Designing a nanobody against an ester cyclase

The target was an ester cyclase from Chryseobacterium viscerum: MMRRGFPHIEWSNEEMITENDKVAVRFTMKGTHKGTFFGVPATGKPIAVSAMNFYRFYENKIIEEVGQPDLLGLLTQIGAVPAI

The starting nanobody, numbered sequentially along its chain: QVKLQESGGGLVQPGGSLRLSCASSVPITSFFFLGWYRQAPGKQRELVAGIILRVNTMYADSVKGRFTISRDDAKNTVFLQMNSLTTEDTAVYYCNAEILEDYEQLAYWGQGTQVTVSS

Modelled complex:
Amino acid sequence: MMRRGFPHIEWSNEEMITENDKVAVRFTMKGTHKGTFFGVPATGKPIAVSAMNFYRFYENKIIEEVGQPDLLGLLTQIGAVPAI
Amino acid sequence: QVKLQESGGGLVQPGGSLRLSCASSVPITSFFFLGWYRQAPGKQRELVAGIILRVNTMYADSVKGRFTISRDDAKNTVFLQMNSLTTEDTAVYYCNAEILEDYEQLAYWGQGTQVTVSS
């Protein structure tokens, strides 16, 4: 978890879709850039970006998890890459 | 399993130049960040230069205009061209590569190469 750059990151579920043993979640990740992240020293800037996870369950345990955060959006918000 | 190996360090006179290389055991297109750090004795490791998402370059203020980071994706190698060297540039230089994998930041480091600038 990206805690070195964002030690108090918070997650807010936006949408959840379930079908059989599968769950897909879209959520918002919020935090403040307080540590080095991909070579960028702390900027103090807030971030709020989307992310999506896919889960598969077996006997009430997660057996598969894949996540995709909006890393480009995050790096843009802290000024590490130019906005397009 | 990721291995980074620096080369090109050594002894150089003030005003001289060196070119550091960092060879990767895996394609460098796999990484979201490629960079060079340095650490002088008794000091904290500091970022010298970096490439984020293959497009944006960053430099420490102390090296802007003198150092250039570059990459050769076909050779899986990152370079640091260091010009107009001063004794303040004396340090161990480390290659760094980073990726974000399932919300975890994974960082890989080379062993370091010594750069010494002296008369």
């Amino acid at each position: 978890m990206m805690r070195r750059g964002f030690p108090h990151i918070e997650w807010s579920n936006e949408e959840m879709i379930t079908e059989n043993d599968k769950v897909a979640v879209r959520f918002t990740m919020k935090g403040t850039h307080k540590g080095t992240f991909f070579g960028v020293p702390a900027t103090g800037k807030p971030i709020a970006v989307s992310a999506m996870n896919f889960y598969r369950f077996y006997e009430n345990k997660i057996i598969e998890e894949v996540g995709q955060p909006d890393l480009l959006g995050l790096l843009t918000q802290i000024g590490a890459v130019p906005a397009i | 399993q990721v291995k980074l190996q620096e080369s090109g360090g050594g002894l150089v006179q003030p005003g001289g130049s060196l070119r550091l290389s960092c060879a990767s055991s895996v394609p460098i297109t796999s990484f979201f960040f490629l960079g060079w750090y340095r650490q002088a004795p008794g000091k904290q490791r500091e970022l010298v230069a970096g490439i984020i998402l293959r497009v944006n370059t960053m430099y420490a203020d102390s090296v802007k205009g003198r150092f250039t980071i570059s990459r050769d994706d076909a050779k899986n190698t990152v370079f640091l061209q260091m010009n107009s060297l001063t004794t303040e540039d004396t340090a161990v230089y480390y290659c760094n590569a980073e990726i974000l994998e399932d919300y975890e930041q994974l960082a890989y480091w080379g062993q370091g190469t010594q750069v010494t600038v002296s008369s």

All structures and shifts in binding described here were predicted, not measured.

The first design, D102S in CDR3, was predicted to bind more tightly than the start. Serine kept the aspartate's hydrogen bond to the backbone of target G67 and also packed against that residue. A small, neutral side chain may sit more comfortably there, near the target's acidic E65. This design became the parent, the best so far and the base for further changes.

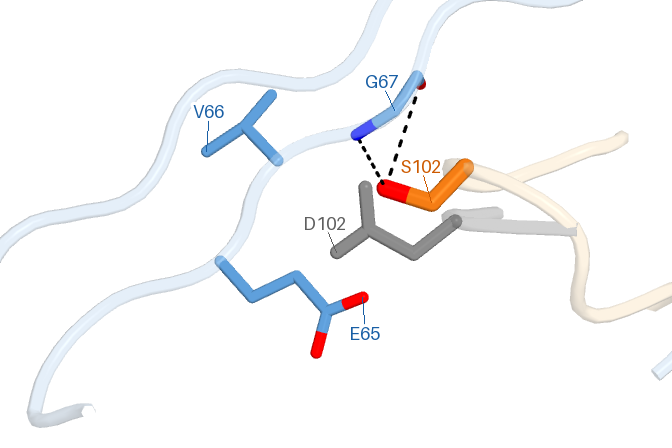
D102S beside target E65, V66 and G67, with the old side chain gray, the new one orange and the target's residues blue. In every panel, a dashed line is a polar contact in that particular model; the description keeps to bonds found in a majority of the models.

With M58E/L100I/Y103F, computed binding fell sharply, and no reliable pose emerged. In the parent, M58 in CDR2 only grazed the target, while L100 in CDR3 packed against target M2, F38 and L71. Nearby, the binder's Y103 lay against target W11, M29 and P69 and hydrogen-bonded to N53. Losing the tyrosine hydroxyl may have hurt, but the changes could not be separated.

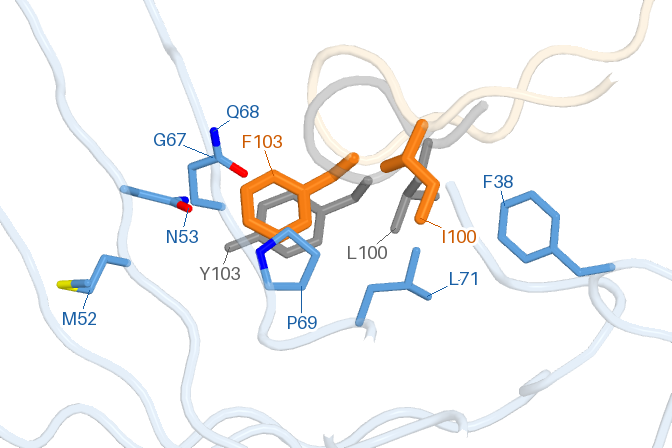
Y103F and L100I, laid onto the parent's pose, near target F38, N53, P69 and L71.

Y103K on its own was predicted to bind far more weakly, again without a dependable pose. In this parent, a flexible, charged lysine apparently could not replace the ring's broad packing.

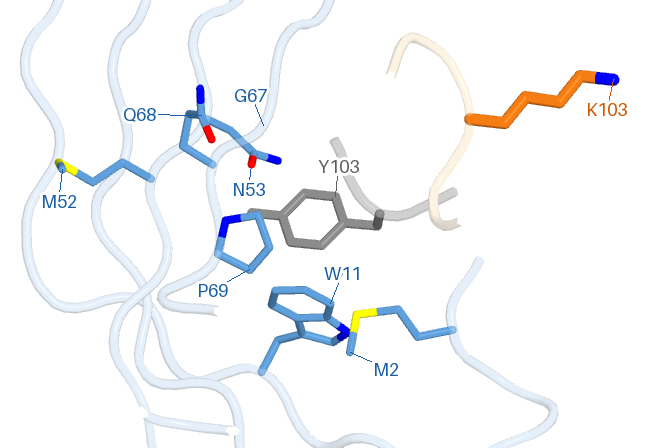
Y103K, laid onto the parent's pose, near target M2, W11, N53 and P69.

F32D/V55Y/Y103K raised predicted affinity and became the parent. K103 now packed against target W11 and F27, aromatic residues that can accommodate lysine's long chain and charged tip. The binder's S102 traded its hydrogen bond to target G67 for one to N53, and its N56 lost a bond to the backbone of target A80. In CDR1, D32 touched target F38 and L71 as the phenylalanine had, while position 55 in CDR2 still made no lasting contact. Lysine's effect evidently depended on F32D, V55Y or both, though the contacts did not show why.

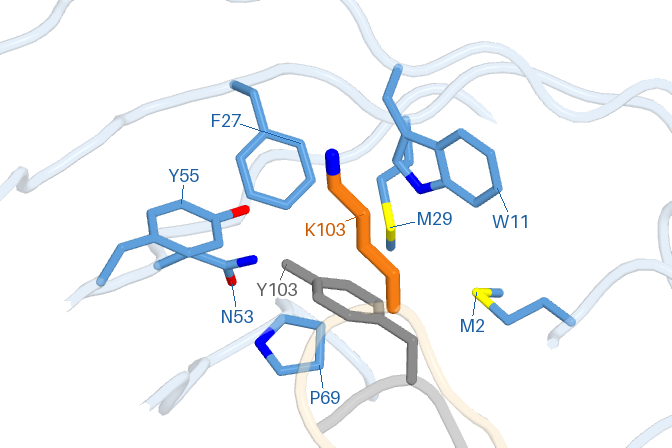
Y103K among target W11, F27, M29 and N53.

Predicted affinity was much lower for D32Y/F33A/K103G/E104L, which found no convincing pose. Alanine removed the CDR1 ring that had rested on target F38 and G39, and glycine removed the side chain reaching target W11 and F27. Either loss could have mattered, as could the added bulk at binder position 32. E104 had only brushed the target.

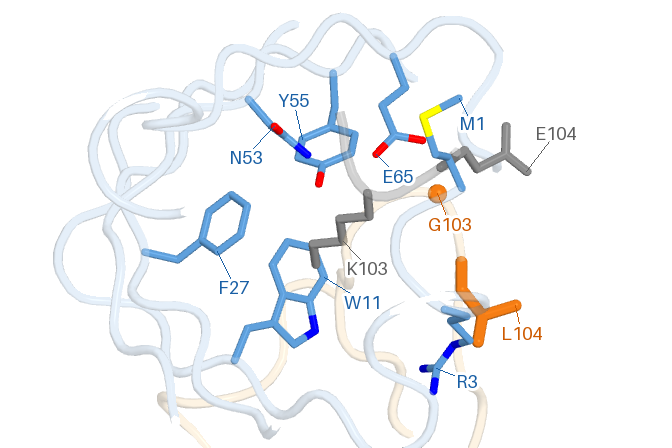
K103G and E104L near target M1, W11, F27 and E65.

L53V/E98K/L100P/S102A also sent computed binding far down and left the pose unresolved. The binder's L53, in CDR2, had packed against L71, L72 and L75 on a target helix, and its E98, in CDR3, against target F38. Alanine could not make S102's side-chain hydrogen bonds to target N53 and E65, and proline may have distorted CDR3. No single cause stood out.

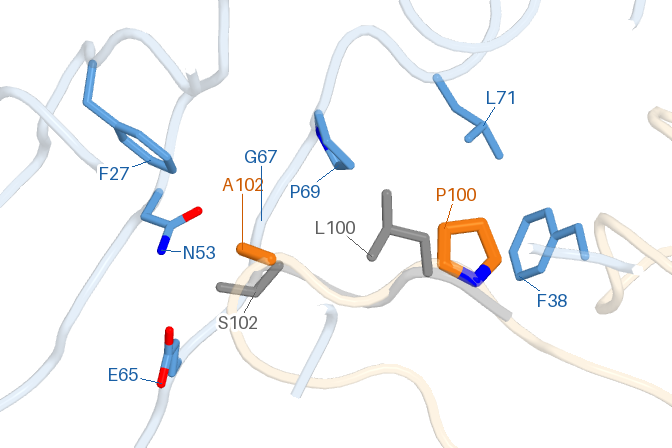
L100P and S102A, laid onto the parent's pose, near target N53, E65, P69 and L71.

Q105W left predicted affinity about level and was not kept. This CDR3 glutamine had packed against target F37 and F38. Tryptophan retained those contacts, reached target M1, M2 and R4, and formed a backbone hydrogen bond with M1. The binder's E98 also gained a bond to the backbone of target F38. A richer set of contacts thus brought no clear benefit.

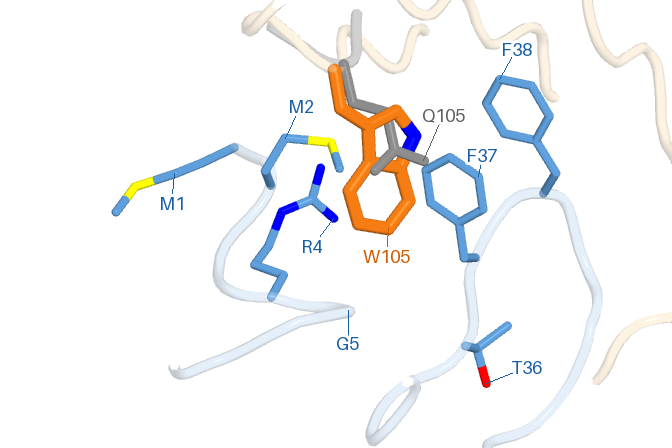
Q105W among target M1, M2, R4, F37 and F38.

R54K/E104H/Q105W/A107E was predicted to bind more tightly and became the parent. W105 made the same contacts as in the previous design, K54 stayed off the target, and H104 grazed target E65. In CDR3, where A107 had made no lasting contact, E107 formed a salt bridge with target R4. Since tryptophan alone had been neutral, that charge pair was a plausible source of the gain, though it was never tested separately.

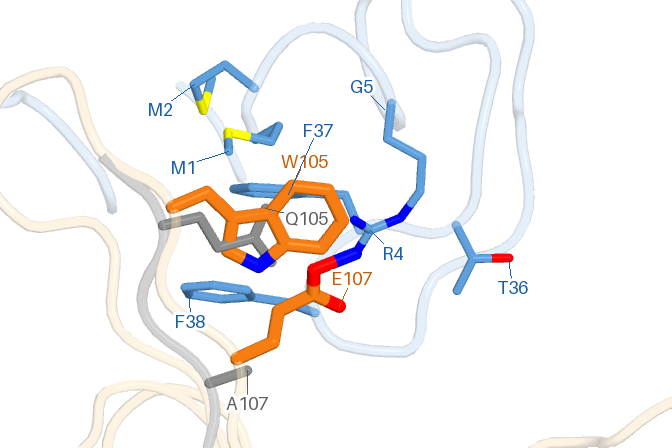
Q105W and A107E beside target M1, R4, F37 and F38.

L100V lowered computed binding. Leucine had spanned target M2, P69 and L71. The shorter valine kept L71 but exchanged the others for target F37 and F38, while the binder's W105 lost its contact with F38. Leucine's reach and shape seemed to fit this hydrophobic spot better.

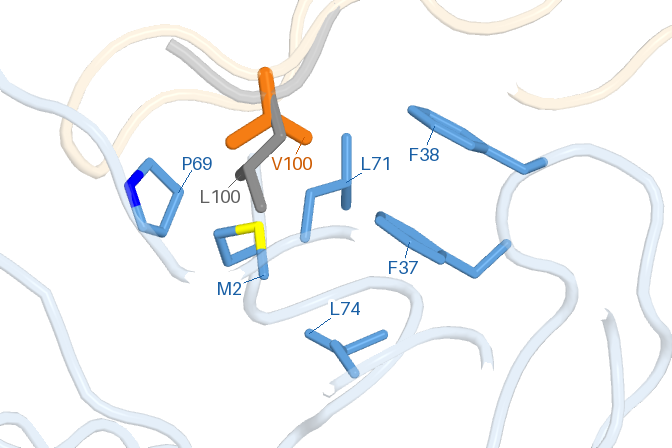
L100V near target M2, F37, F38, P69 and L71.

D32P/M58F/E98M/E107P was predicted to bind much more weakly, and could not be placed with confidence. The changes removed the acid paired with target R4 and the glutamate bonded to the backbone of target F38. They also put prolines into CDR1 and CDR3, and a rigid ring where the binder's M58 had met target G39. Any of these might have contributed.

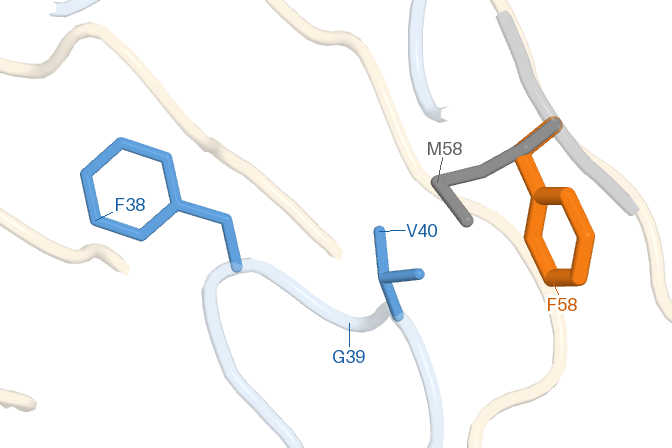
M58F, laid onto the parent's pose, beside target F38, G39 and V40.

F31L made no appreciable difference to predicted affinity, so the parent stayed. Neither side chain at this CDR1 position made lasting contact with the target.

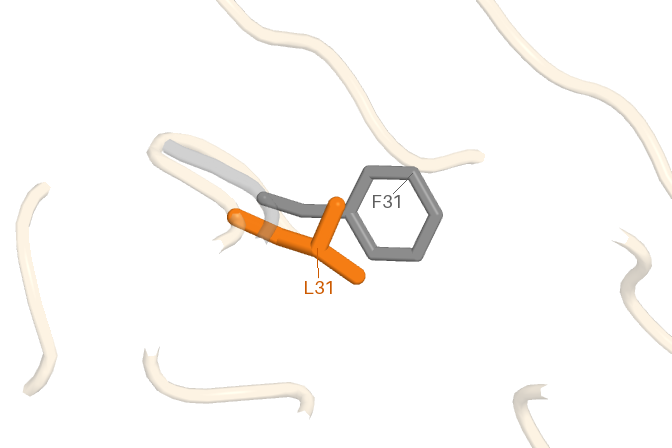
F31L, with no target residue close enough to draw.

Computed binding also held steady with T29S, which was not carried forward. Removing a methyl group from this CDR1 residue, which did not engage the target, appeared to cost nothing.

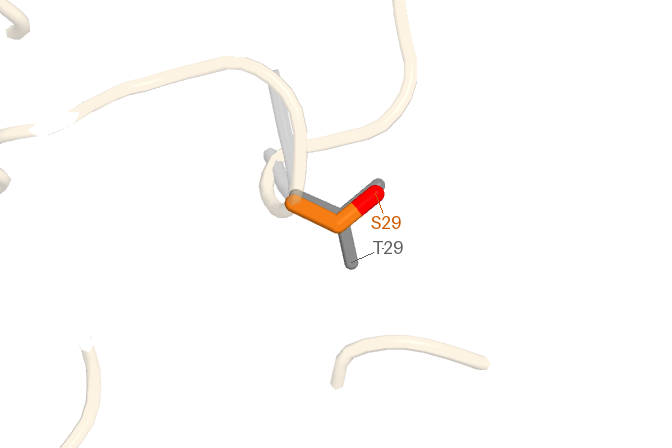
T29S, with no target residue within drawing range.

For L53D/L100F/K103N, predicted affinity dropped steeply. The pose shifted, and D53 only skimmed target L72 where leucine had packed along the helix, as might be expected of a charge facing hydrophobic side chains. F100 kept target P69 and gained M29 but lost M2 and L71. The binder's N103 hydrogen-bonded to target N53 in place of packing on W11 and F27. Its F33 and I52 picked up contacts on the helix, but these apparently did not compensate.

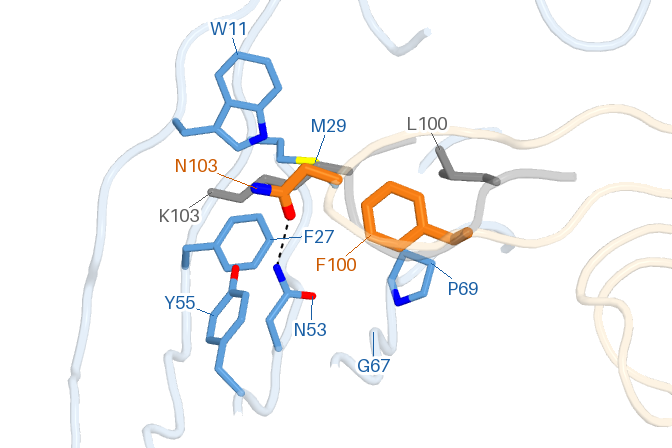
L100F and K103N near target W11, F27, M29, N53 and P69.

D32S/I52P/I99V/S102Y was predicted to bind far more weakly, with no trustworthy pose. Tyrosine may have been too large for the site where S102 bonded to target N53 and E65. Proline also replaced the CDR2 isoleucine that had packed against target L75, and D32's contacts were at stake too, so the cause remained open.

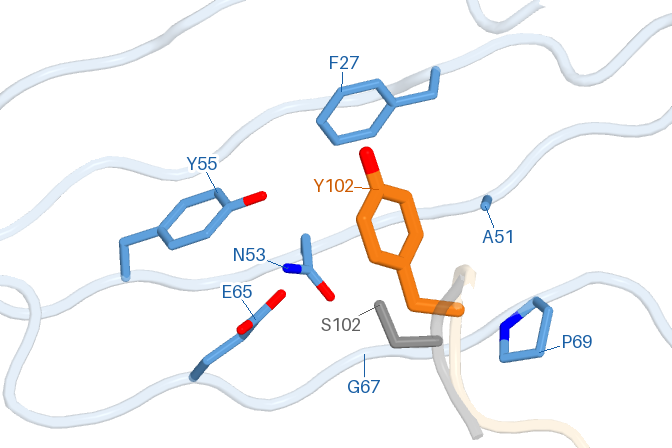
S102Y near target F27, N53, E65 and G67.

S30R/L34M/L53I left computed binding essentially unchanged and was set aside. Positions 30 and 34 in CDR1 stayed off the target. I53 kept target L72 and L75 but not L71, and the binder's W105 lost its backbone bond to target M1, with no evident penalty.

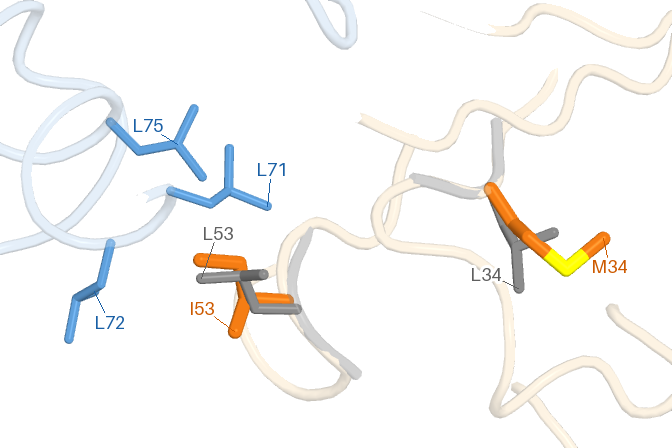
L53I and L34M, with target L71, L72 and L75.

L34M alone was predicted to bind about as well as the parent, which was retained. Like leucine, methionine was hydrophobic and made no lasting target contact.

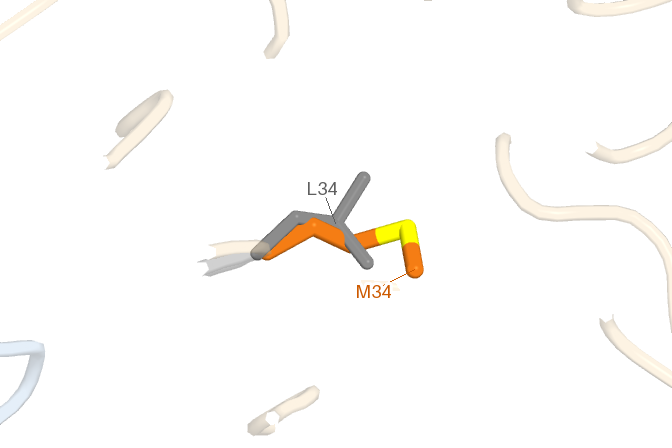
L34M, with no target residue near enough to show.

With L53I alone, predicted affinity again barely moved, and the parent stood. This time isoleucine kept leucine's contacts with target L71, L72 and L75, suggesting that the helix accepted either shape.

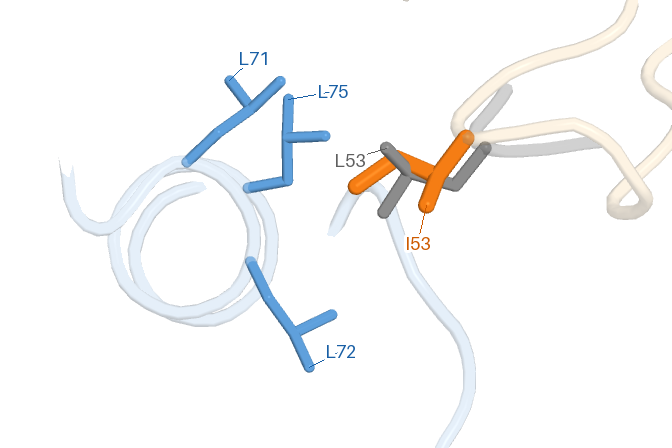
L53I against target L71, L72 and L75.

F33A caused a large fall in computed binding, and no reliable pose remained. As a lone change, it pointed to the ring lying against target F38 and G39 as an anchor. Glycine leaves a backbone surface exposed that a flat ring can cover and a methyl group cannot. This loss might also have been enough to explain the earlier design containing F33A.

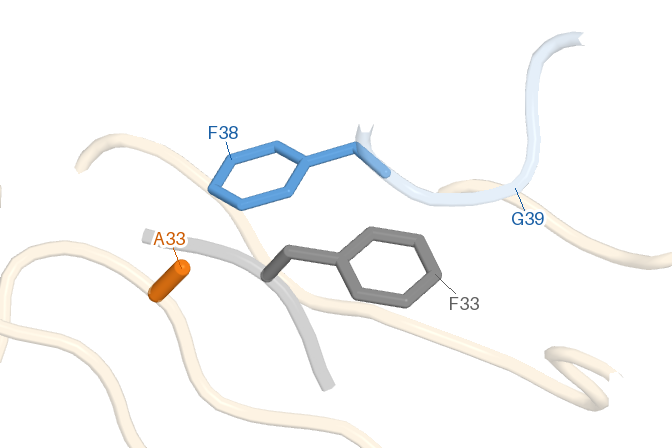
F33A beside target F38 and G39.

S30R alone had no clear effect on predicted affinity and was not adopted. Even the long arginine found no steady partner on the target.

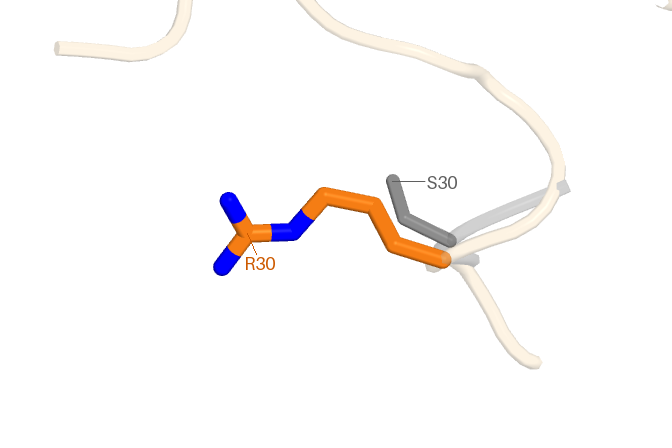
S30R, with no target residue close enough to draw.

The best design overall carried F32D/R54K/V55Y/D102S/Y103K/E104H/Q105W/A107E. It was predicted to bind far more tightly than the start, with moderate confidence in its modelled interface.

Its sequence was: QVKLQESGGGLVQPGGSLRLSCASSVPITSFDFLGWYRQAPGKQRELVAGIILKYNTMYADSVKGRFTISRDDAKNTVFLQMNSLTTEDTAVYYCNAEILESKHWLEYWGQGTQVTVSS

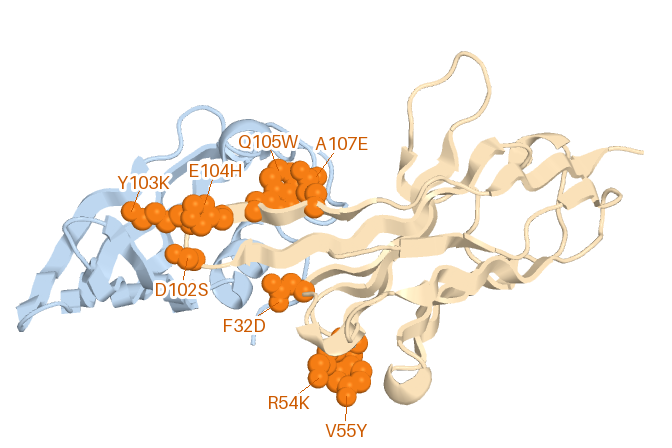
The final complex, with the target pale blue, the binder pale orange and side chains that differ from the start as orange spheres.

Against this target, the predictions favored hydrophobic cover for the F38–G39 loop and the L71–L75 helix. That meant phenylalanine at binder position 33, leucine or isoleucine at 53 alongside I52, and leucine at 100. They also favored a small, hydrogen-bonding serine at 102. Lysine at 103 suited target W11 and F27, but only in the company of F32D/V55Y. Glutamate at 107, facing target R4, belonged to a favorable combination with W105, while E98 bonded to the backbone of target F38. The changes tried at binder positions 29, 30, 31 and 34 mattered little.

The clearest things to avoid were stripping the ring from position 33 and shortening L100 to valine. A charge at 53, bulk at 102 and prolines at contacting positions also looked unfavorable in the predictions, though each appeared only alongside other changes.